# Minibinder design against a nuclear transport factor 2 family protein

The target is a nuclear transport factor 2 family protein from Bacteroidota, possibly a single domain of it. Its binding site combines aromatic and aliphatic side chains on β-strands with charged loops and part of a helix. Every structure and binding outcome described here comes from computational prediction rather than measurement.

Target sequence: MNIKTILFTCALFIVADYTLSAQADAEKEILLPIHQLFDGMRAGDSSMVHAAFHPTARLQTTFTNKEGNPVVHTADLEKFLVQIGTPHDQVYDEQIWGYDVKLEDNLATVWTPYSFYLGETLLHCGVNAFHVAKTEDGWKIIQITDTRKKEGCKEK

Starting binder, 68 residues: MIKISDFEDYENILFFLIDRLKMEPEEISEFAPKIYDLDTKEELIKYVKEKYPDNPEIIKELKKKLEK

Folding the sequences together gives this model.
């Protein structure tokens, strides 16, 4: 192995390490509004939750109703914020079981399996499908769609 | 007649009742599935009256919350 081959090999490792660090930093920034959402819910802090969302964000849930029909429900963000900020004894505790991030320019998607606890009681579970967008104020949630089921939930 | 299992009303009503009735975790685990199975506002009111008869103010609040 000559000196040119050794120098080329070392440069490849340095570039690979830099690229991996930059990718991990991007994922951390993309996850910030998602953590802010769940931390705000746990704290009953509607201002913290609101700050995680883009003003035009859409919140949806898809589920099978008791008649066996698929349903798509669109929630009102302002009503959600009121619910979070209204005094309540039971903590709104969403636990996620990992994540999968896809990134292209100013758009990321984040897929997070979850279980939702009202206080210590497991109510439902499913997956969150997030769209997160880079804005002048950082990454913001522009869409969340979740699924809901009552069976087969992972427990904390 | 609007079914209680419609998603928008279900969570709002469930969380309201759990909080106002100060339910313990075991009680919540039993109560939450039952509310989902009820089909009408009248069935919900009847169930809550029968299970929590000493809470007339909560029944009044529940009825107001169920109005559109």
């Amino acid at each position: 192995m000559n000196i040119k081959t050794i120098l080329f090999t070392c440069a490849l490792f340095i570039v690979a390490d830099y690229t991996l660090s930059a990718q991990a930093d991007a994922e951390k920034e993309i996850l910030l509004p998602i953590h802010q959402l769940f931390d705000g819910m746990r704290a009953g802090d509607s201002s913290m939750v609101h700050a995680a969302f883009h003003p035009t964000a859409r919140l949806q849930t898809t589920f099978t109703n008791k008649e066996g029909n698929p349903v798509v429900h669109t929630a009102d963000l302002e009503k959600f914020l009121v619910q979070i900020g209204t005094p309540h004894d039971q903590v709104y505790d969403e636990q996620i079981w990992g994540y999968d991030v896809k990134l292209e320019d100013n758009l990321a998607t984040v897929w997070t399996p979850y279980s939702f606890y009202l206080g210590e009681t497991l109510l439902h579970c499913g997956v969150n499908a997030f769209h997160v967008a880079k804005t002048e104020d950082g990454w913001k949630i522009i869409q969340i769609t979740d699924t809901r089921k009552k069976e087969g939930c992972k427990e904390k | 007649m609007i079914k209680i299992s419609d998603f928008e009303d279900y969570e709002n009503i469930l969380f309201f009742l759990i909080d106002r009735l100060k339910m313990e975790p075991e009680e919540i685990s039993e109560f939450a599935p039952k509310i989902y199975d009820l089909d009408t506002k009248e069935e919900l009111i009847k169930y809550v009256k029968e299970k929590y008869p000493d809470n007339p103010e909560i029944i009044k609040e529940l009825k107001k919350k169920l109005e559109k």

In the starting model, binder helix 1 places Phe15 against target Gln83, Tyr92, Phe116, Leu118 and Leu123, while Glu11 forms a salt bridge with target Arg148. Helix 2 reaches target Thr121, Lys150 and Lys66. In the binder's loops, Lys22 pairs with target Asp89, and Asp39 with target Lys66. Each round mutates the best design so far, called the baseline.

Round 1. The predicted consequence of Lys41→Gln is roughly preserved binding. Neither side chain makes a lasting target contact from this position in helix 3, which may be why the charge matters little. Binder Asp19 stops packing against target Asp89. The baseline stays.

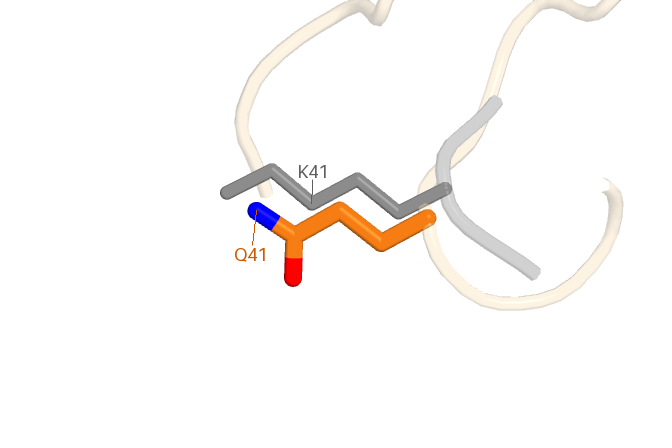
Lys41→Gln, with the old side chain gray and the new one orange; target residues, blue in close-ups, are too distant to appear. Throughout, dashed lines are the polar contacts of just the one model drawn; the text goes by what most predictions agree on, which may be fewer bonds.

Round 2. The modelled interaction of the Asp19→Arg/Ile28→His variant loses strength against the baseline. Asp19 lies against target His88 and hydrogen-bonds to the Asp89 backbone, while Ile28 rests on target Thr121. Arginine could in principle relieve the like-charge pairing with Asp89, but the variant cannot be placed reliably, so its contacts are unknown. Neither mutation is kept.

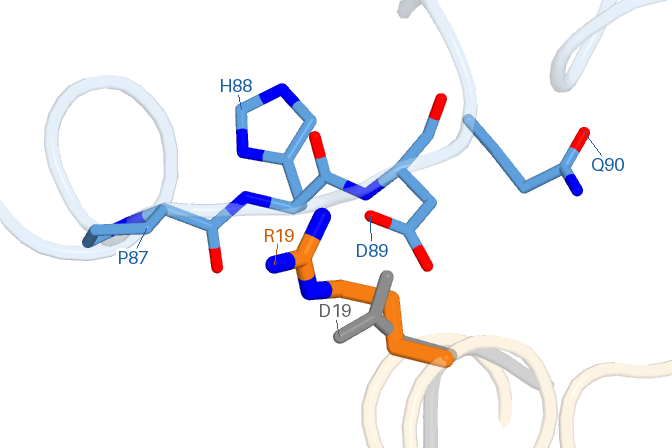
Asp19→Arg laid onto the earlier design's pose, beside target Pro87, His88, Asp89 and Gln90.

Round 3. Variant Pro33→Ala is predicted to be affinity-enhancing. Neither residue holds a target contact, and binder Tyr36 loses its packing against target Lys150, so the contacts do not explain the gain. Alanine may steady helix 2 by restoring the backbone NH that proline lacks. This variant becomes the baseline.

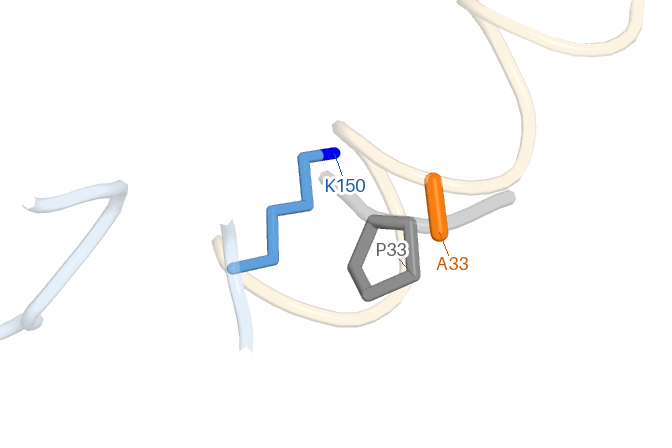
Pro33→Ala, shown with target Lys150.

Round 4. Applied to this binder, Asp6→Asn/Phe7→Pro is predicted to be beneficial for binding. Asn6 gains packing against target His73. In the baseline, Phe7 touches target Phe63, His73 and Arg148, whereas Pro7 touches Thr61, Phe63 and His73. New hydrogen bonds link binder Glu8 to target His73, Glu11 to target His124, and the Leu38 backbone to target Lys66. Proline often suits a helix's first turn and may let this one settle better, though neither mutation is tested alone. Both are carried forward.

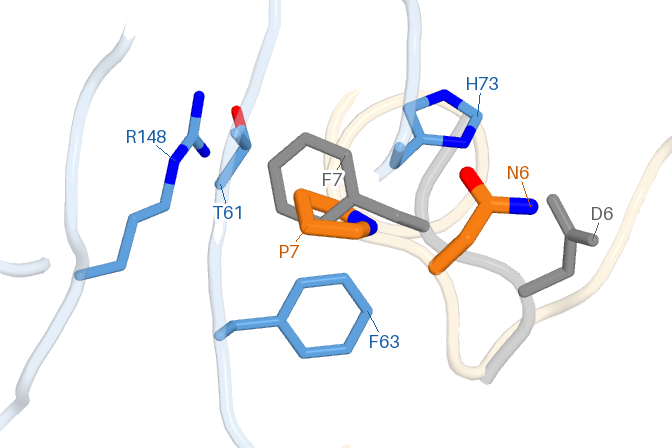
Asp6→Asn/Phe7→Pro with target Thr61, Phe63, His73 and Arg148.

Round 5. The computed consequence of Met23→Ala/Ile28→Thr/Asp37→Lys is greatly weakened binding. Ile28 sits against target Gln90 and Thr121, while Met23 and Asp37 only graze target Gln90 and Lys66, respectively. No dependable binding mode emerges for the variant. Reduced nonpolar surface and a positive charge near Lys66 are plausible causes. The baseline stands.

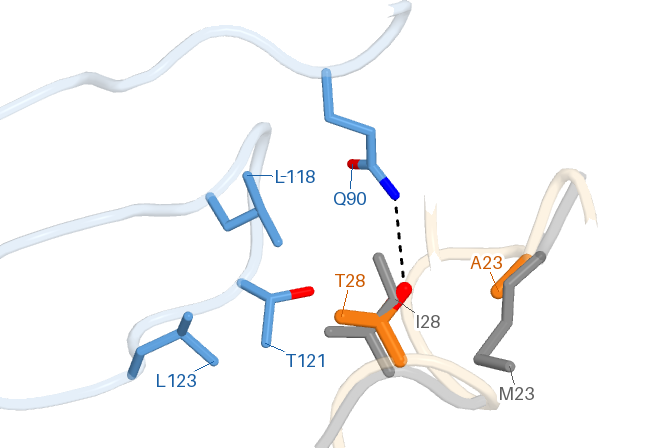
Met23→Ala/Ile28→Thr with target Gln90, Leu118, Thr121 and Leu123.

Round 6. The predicted interaction of the Pro7→Tyr/Asp19→Asn variant is far weaker than the baseline's. Tyr7 keeps target Phe63 but trades Thr61 and His73 for Arg148, and the binder's Leu38 backbone loses its bond to target Lys66. Asn19 looks favorable locally, removing the like charge near target Asp89 and adding a hydrogen bond to the target's Pro87 backbone. The bulky tyrosine is therefore the likelier cause. Both mutations are dropped.

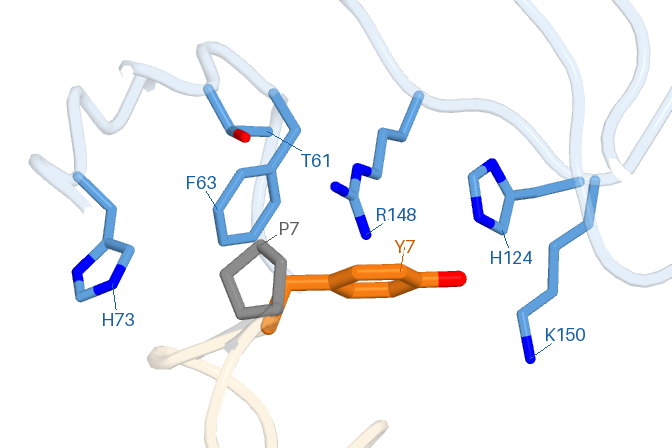
Pro7→Tyr among target Thr61, Phe63, His73, His124, Arg148 and Lys150.

Round 7. Variant Ile18→Val/Arg20→Lys/Lys68→Gln is modelled as affinity-enhancing. Valine is smaller than isoleucine but likewise β-branched, and it keeps the contact with target Leu118. Binder positions 20 and 68 have no stable target partner before or after, so the contacts leave the gain unexplained. All three mutations enter the baseline.

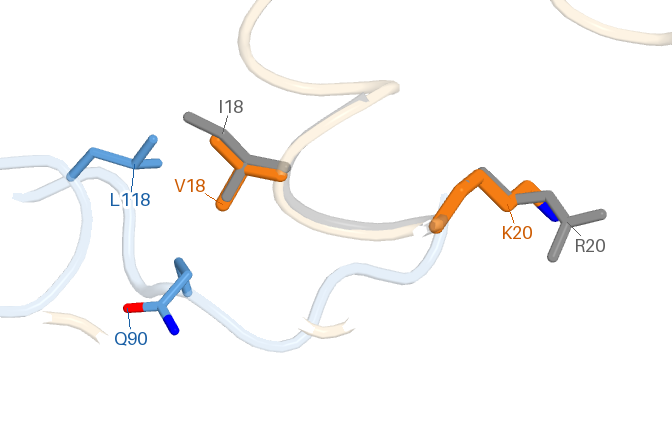
Ile18→Val/Arg20→Lys with target Gln90 and Leu118.

Round 8. Asp37→Pro/Leu38→Ser is predicted to be highly detrimental to binding. In the baseline, Asp37 brushes target Lys66, and the backbones of binder Tyr36 and Leu38 hydrogen-bond to it. All these contacts disappear, suggesting that the mutations reshape the end of helix 2 and the following loop. Neither is retained.

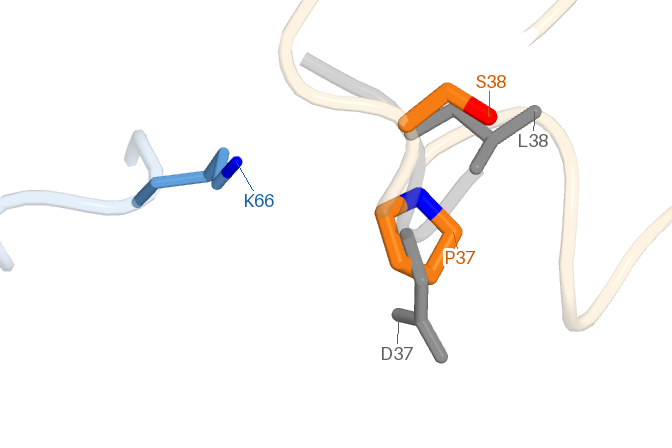
Asp37→Pro/Leu38→Ser beside target Lys66.

Round 9. The expected consequence of Ser29→Lys/Leu44→Val is strengthened binding. Ser29 scarcely reaches target Thr121, whereas the longer lysine lies against it and hydrogen-bonds to the target's Leu122 backbone. Binder Tyr10 gains a hydrogen bond to target Lys66, and Tyr36 shifts its packing from Lys66 to target Lys150, while binder Pro7 and Glu8 lose some packing. Position 44 stays off the interface, so Lys29 is the more likely contributor, though it is not isolated. Both mutations join the baseline.

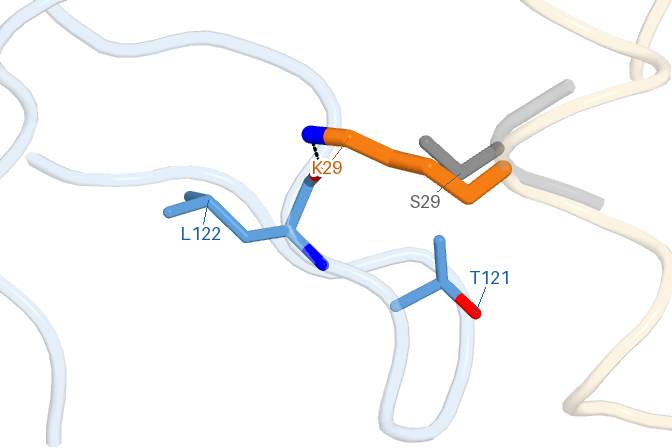
Ser29→Lys with target Thr121 and Leu122.

Round 10. The modelled interaction of the Tyr10→Asp/Val18→Met variant loses a great deal of strength against the baseline. Tyr10 bonds to target Lys66 and Val18 meets target Leu118, but the variant's placement is too uncertain to assign contacts. Aspartate may be too short to reach the lysine, or methionine too long for the space by Leu118. The baseline is unchanged.

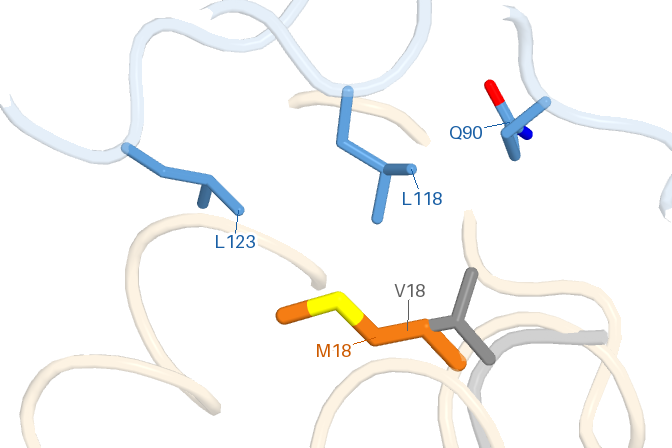
Val18→Met with target Gln90, Leu118 and Leu123.

Round 11. Variant Asn6→Tyr/Lys29→Thr is computed to be affinity-lowering. Tyr6 keeps target His73 and adds Phe63, but the short Thr29 only skims target Thr121 and loses the bond to Leu122. Binder Glu8 gains packing against target His73 while leaving Ala75 and the Asp76 backbone. The lost hydrogen bonds may outweigh the added aromatic contact. The variant is set aside.

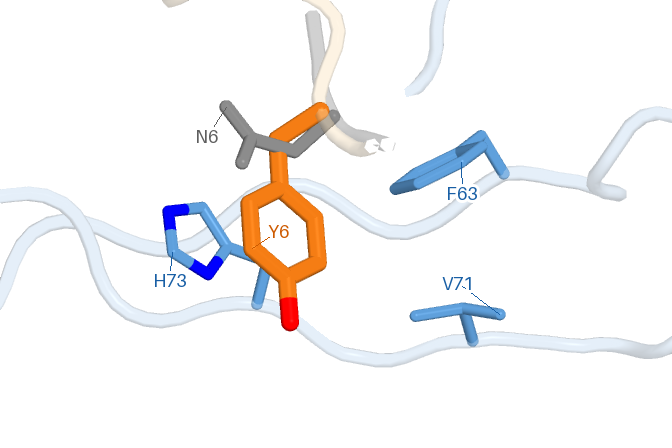
Asn6→Tyr with target Phe63, Val71 and His73.

Round 12. Applied to the baseline, Asn6→Ser/Pro7→Trp/Lys29→Gln is predicted to be strongly detrimental to binding. Ser6 still touches target His73, and Trp7 adds target Lys150 to proline's contacts with Phe63 and Arg148. Gln29 stays against target Thr121 but lacks the bond to Leu122. That loss may contribute, as may a large ring at the start of helix 1. None of the mutations is kept.

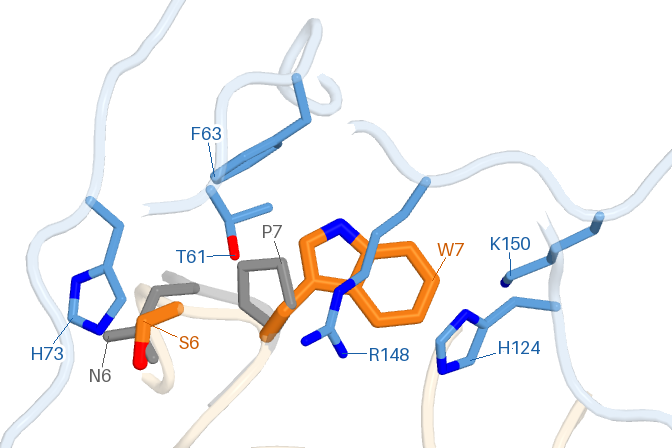
Asn6→Ser/Pro7→Trp among target Thr61, Phe63, His73, His124, Arg148 and Lys150.

Round 13. The predicted consequence of Tyr10→Lys/Glu30→Val is weakened binding. Target Lys66 loses its hydrogen bonds to binder Tyr10 and the Tyr36 and Leu38 backbones, gaining one to the Asp37 backbone. Lys10 finds no steady partner and may repel Lys66, while position 30 remains out of contact. A new salt bridge from binder Asp9 to target Lys79 apparently does not compensate. The baseline stays.

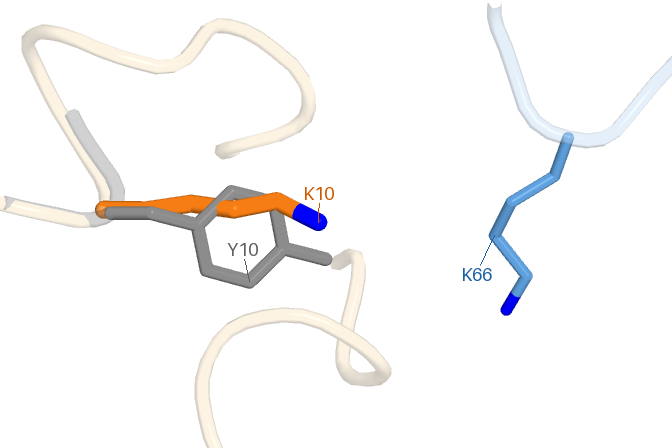
Tyr10→Lys beside target Lys66.

Round 14. The computed interaction of the Glu11→Tyr/Asp39→Thr variant loses strength against the baseline. Tyr11 keeps the hydrogen bond to target His124 and lies against His124 and Arg148, but cannot replace glutamate's salt bridge to Arg148. Thr39 likewise gives up the salt bridge to target Lys66. Binder Tyr10 and Lys29 lose their hydrogen bonds, while Pro7 and Glu8 gain packing. Charge pairing seems worth more here than the added packing, and neither mutation is retained.

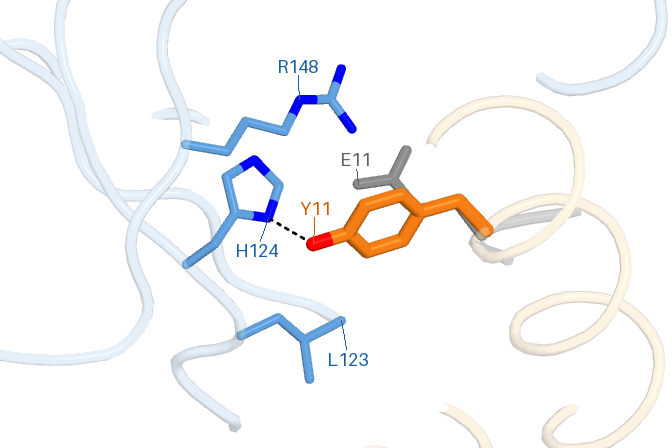
Glu11→Tyr with target Leu123, His124 and Arg148.

Round 15. Variant Ser5→Val/Lys22→Asn/Leu38→Asp is predicted to lower affinity sharply. Val5 loses a marginal contact with target Phe63, and Asn22 loses the salt bridge to target Asp89. Where the Leu38 backbone bonds to target Lys66, Asp38 instead lies against that lysine and bonds to its backbone. Binder Pro7 and Ala32 gain contacts while Tyr10, Ile28 and Lys29 lose some, suggesting a wider shift that cannot be traced to one mutation. The baseline stands.

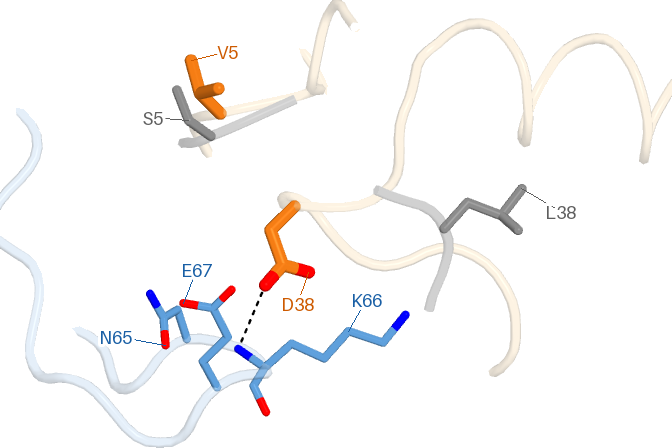
Ser5→Val/Leu38→Asp, with the old binder laid onto the new pose, near target Asn65, Lys66 and Glu67.

Round 16. Phe15→Ile/Lys22→His is predicted to be detrimental to binding. Ile15 keeps target Tyr92 and Leu118 but no longer reaches Gln83, Phe116 or Leu123, although binder Leu14 picks up Leu123. His22 replaces the salt bridge to target Asp89 with a hydrogen bond. Poorer coverage of the hydrophobic patch and the lost charge pair could both matter. Neither mutation is kept.

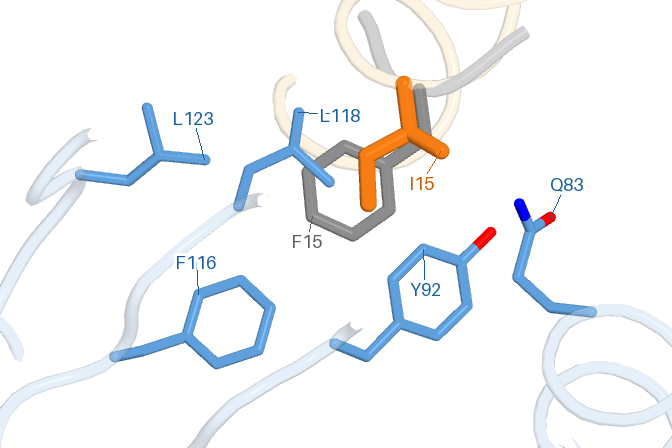
Phe15→Ile with target Gln83, Tyr92, Phe116, Leu118 and Leu123.

The best design is the baseline from round 9, carrying Asp6→Asn/Phe7→Pro/Ile18→Val/Arg20→Lys/Ser29→Lys/Pro33→Ala/Leu44→Val/Lys68→Gln. It is predicted to bind far better than the starting binder, and its interface is modelled with confidence.

Final sequence: MIKISNPEDYENILFFLVDKLKMEPEEIKEFAAKIYDLDTKEEVIKYVKEKYPDNPEIIKELKKKLEQ

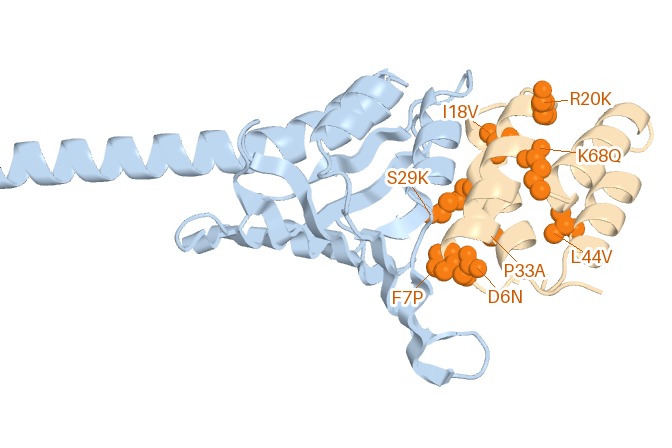
The final complex, with the target pale blue, the binder pale orange and side chains that differ from the start as orange spheres.

For this target, the predictions favor an aromatic anchor surrounded by matched charges, although most positions are tested only in combination. Binder Phe15 covers the patch around target Tyr92, Phe116, Leu118 and Leu123, supported by a compact Val18 and a nonpolar Ile28. Acidic side chains at binder positions 11 and 39 pair with target Arg148 and Lys66, and a basic one at 22 pairs with target Asp89. Binder Lys29 reaches the target's Leu122 backbone, while Tyr10 and the backbone at positions 36 and 38 hold target Lys66.

The models also favor Asn6 and Pro7 at the start of binder helix 1, and alanine over proline at 33. They disfavor variants with large aromatics at 7, shorter side chains at 29, polar replacements at 28, lost salt bridges or a disturbed end of helix 2. Extra packing alone is a poor guide, since several variants gain it and are still predicted to bind more weakly.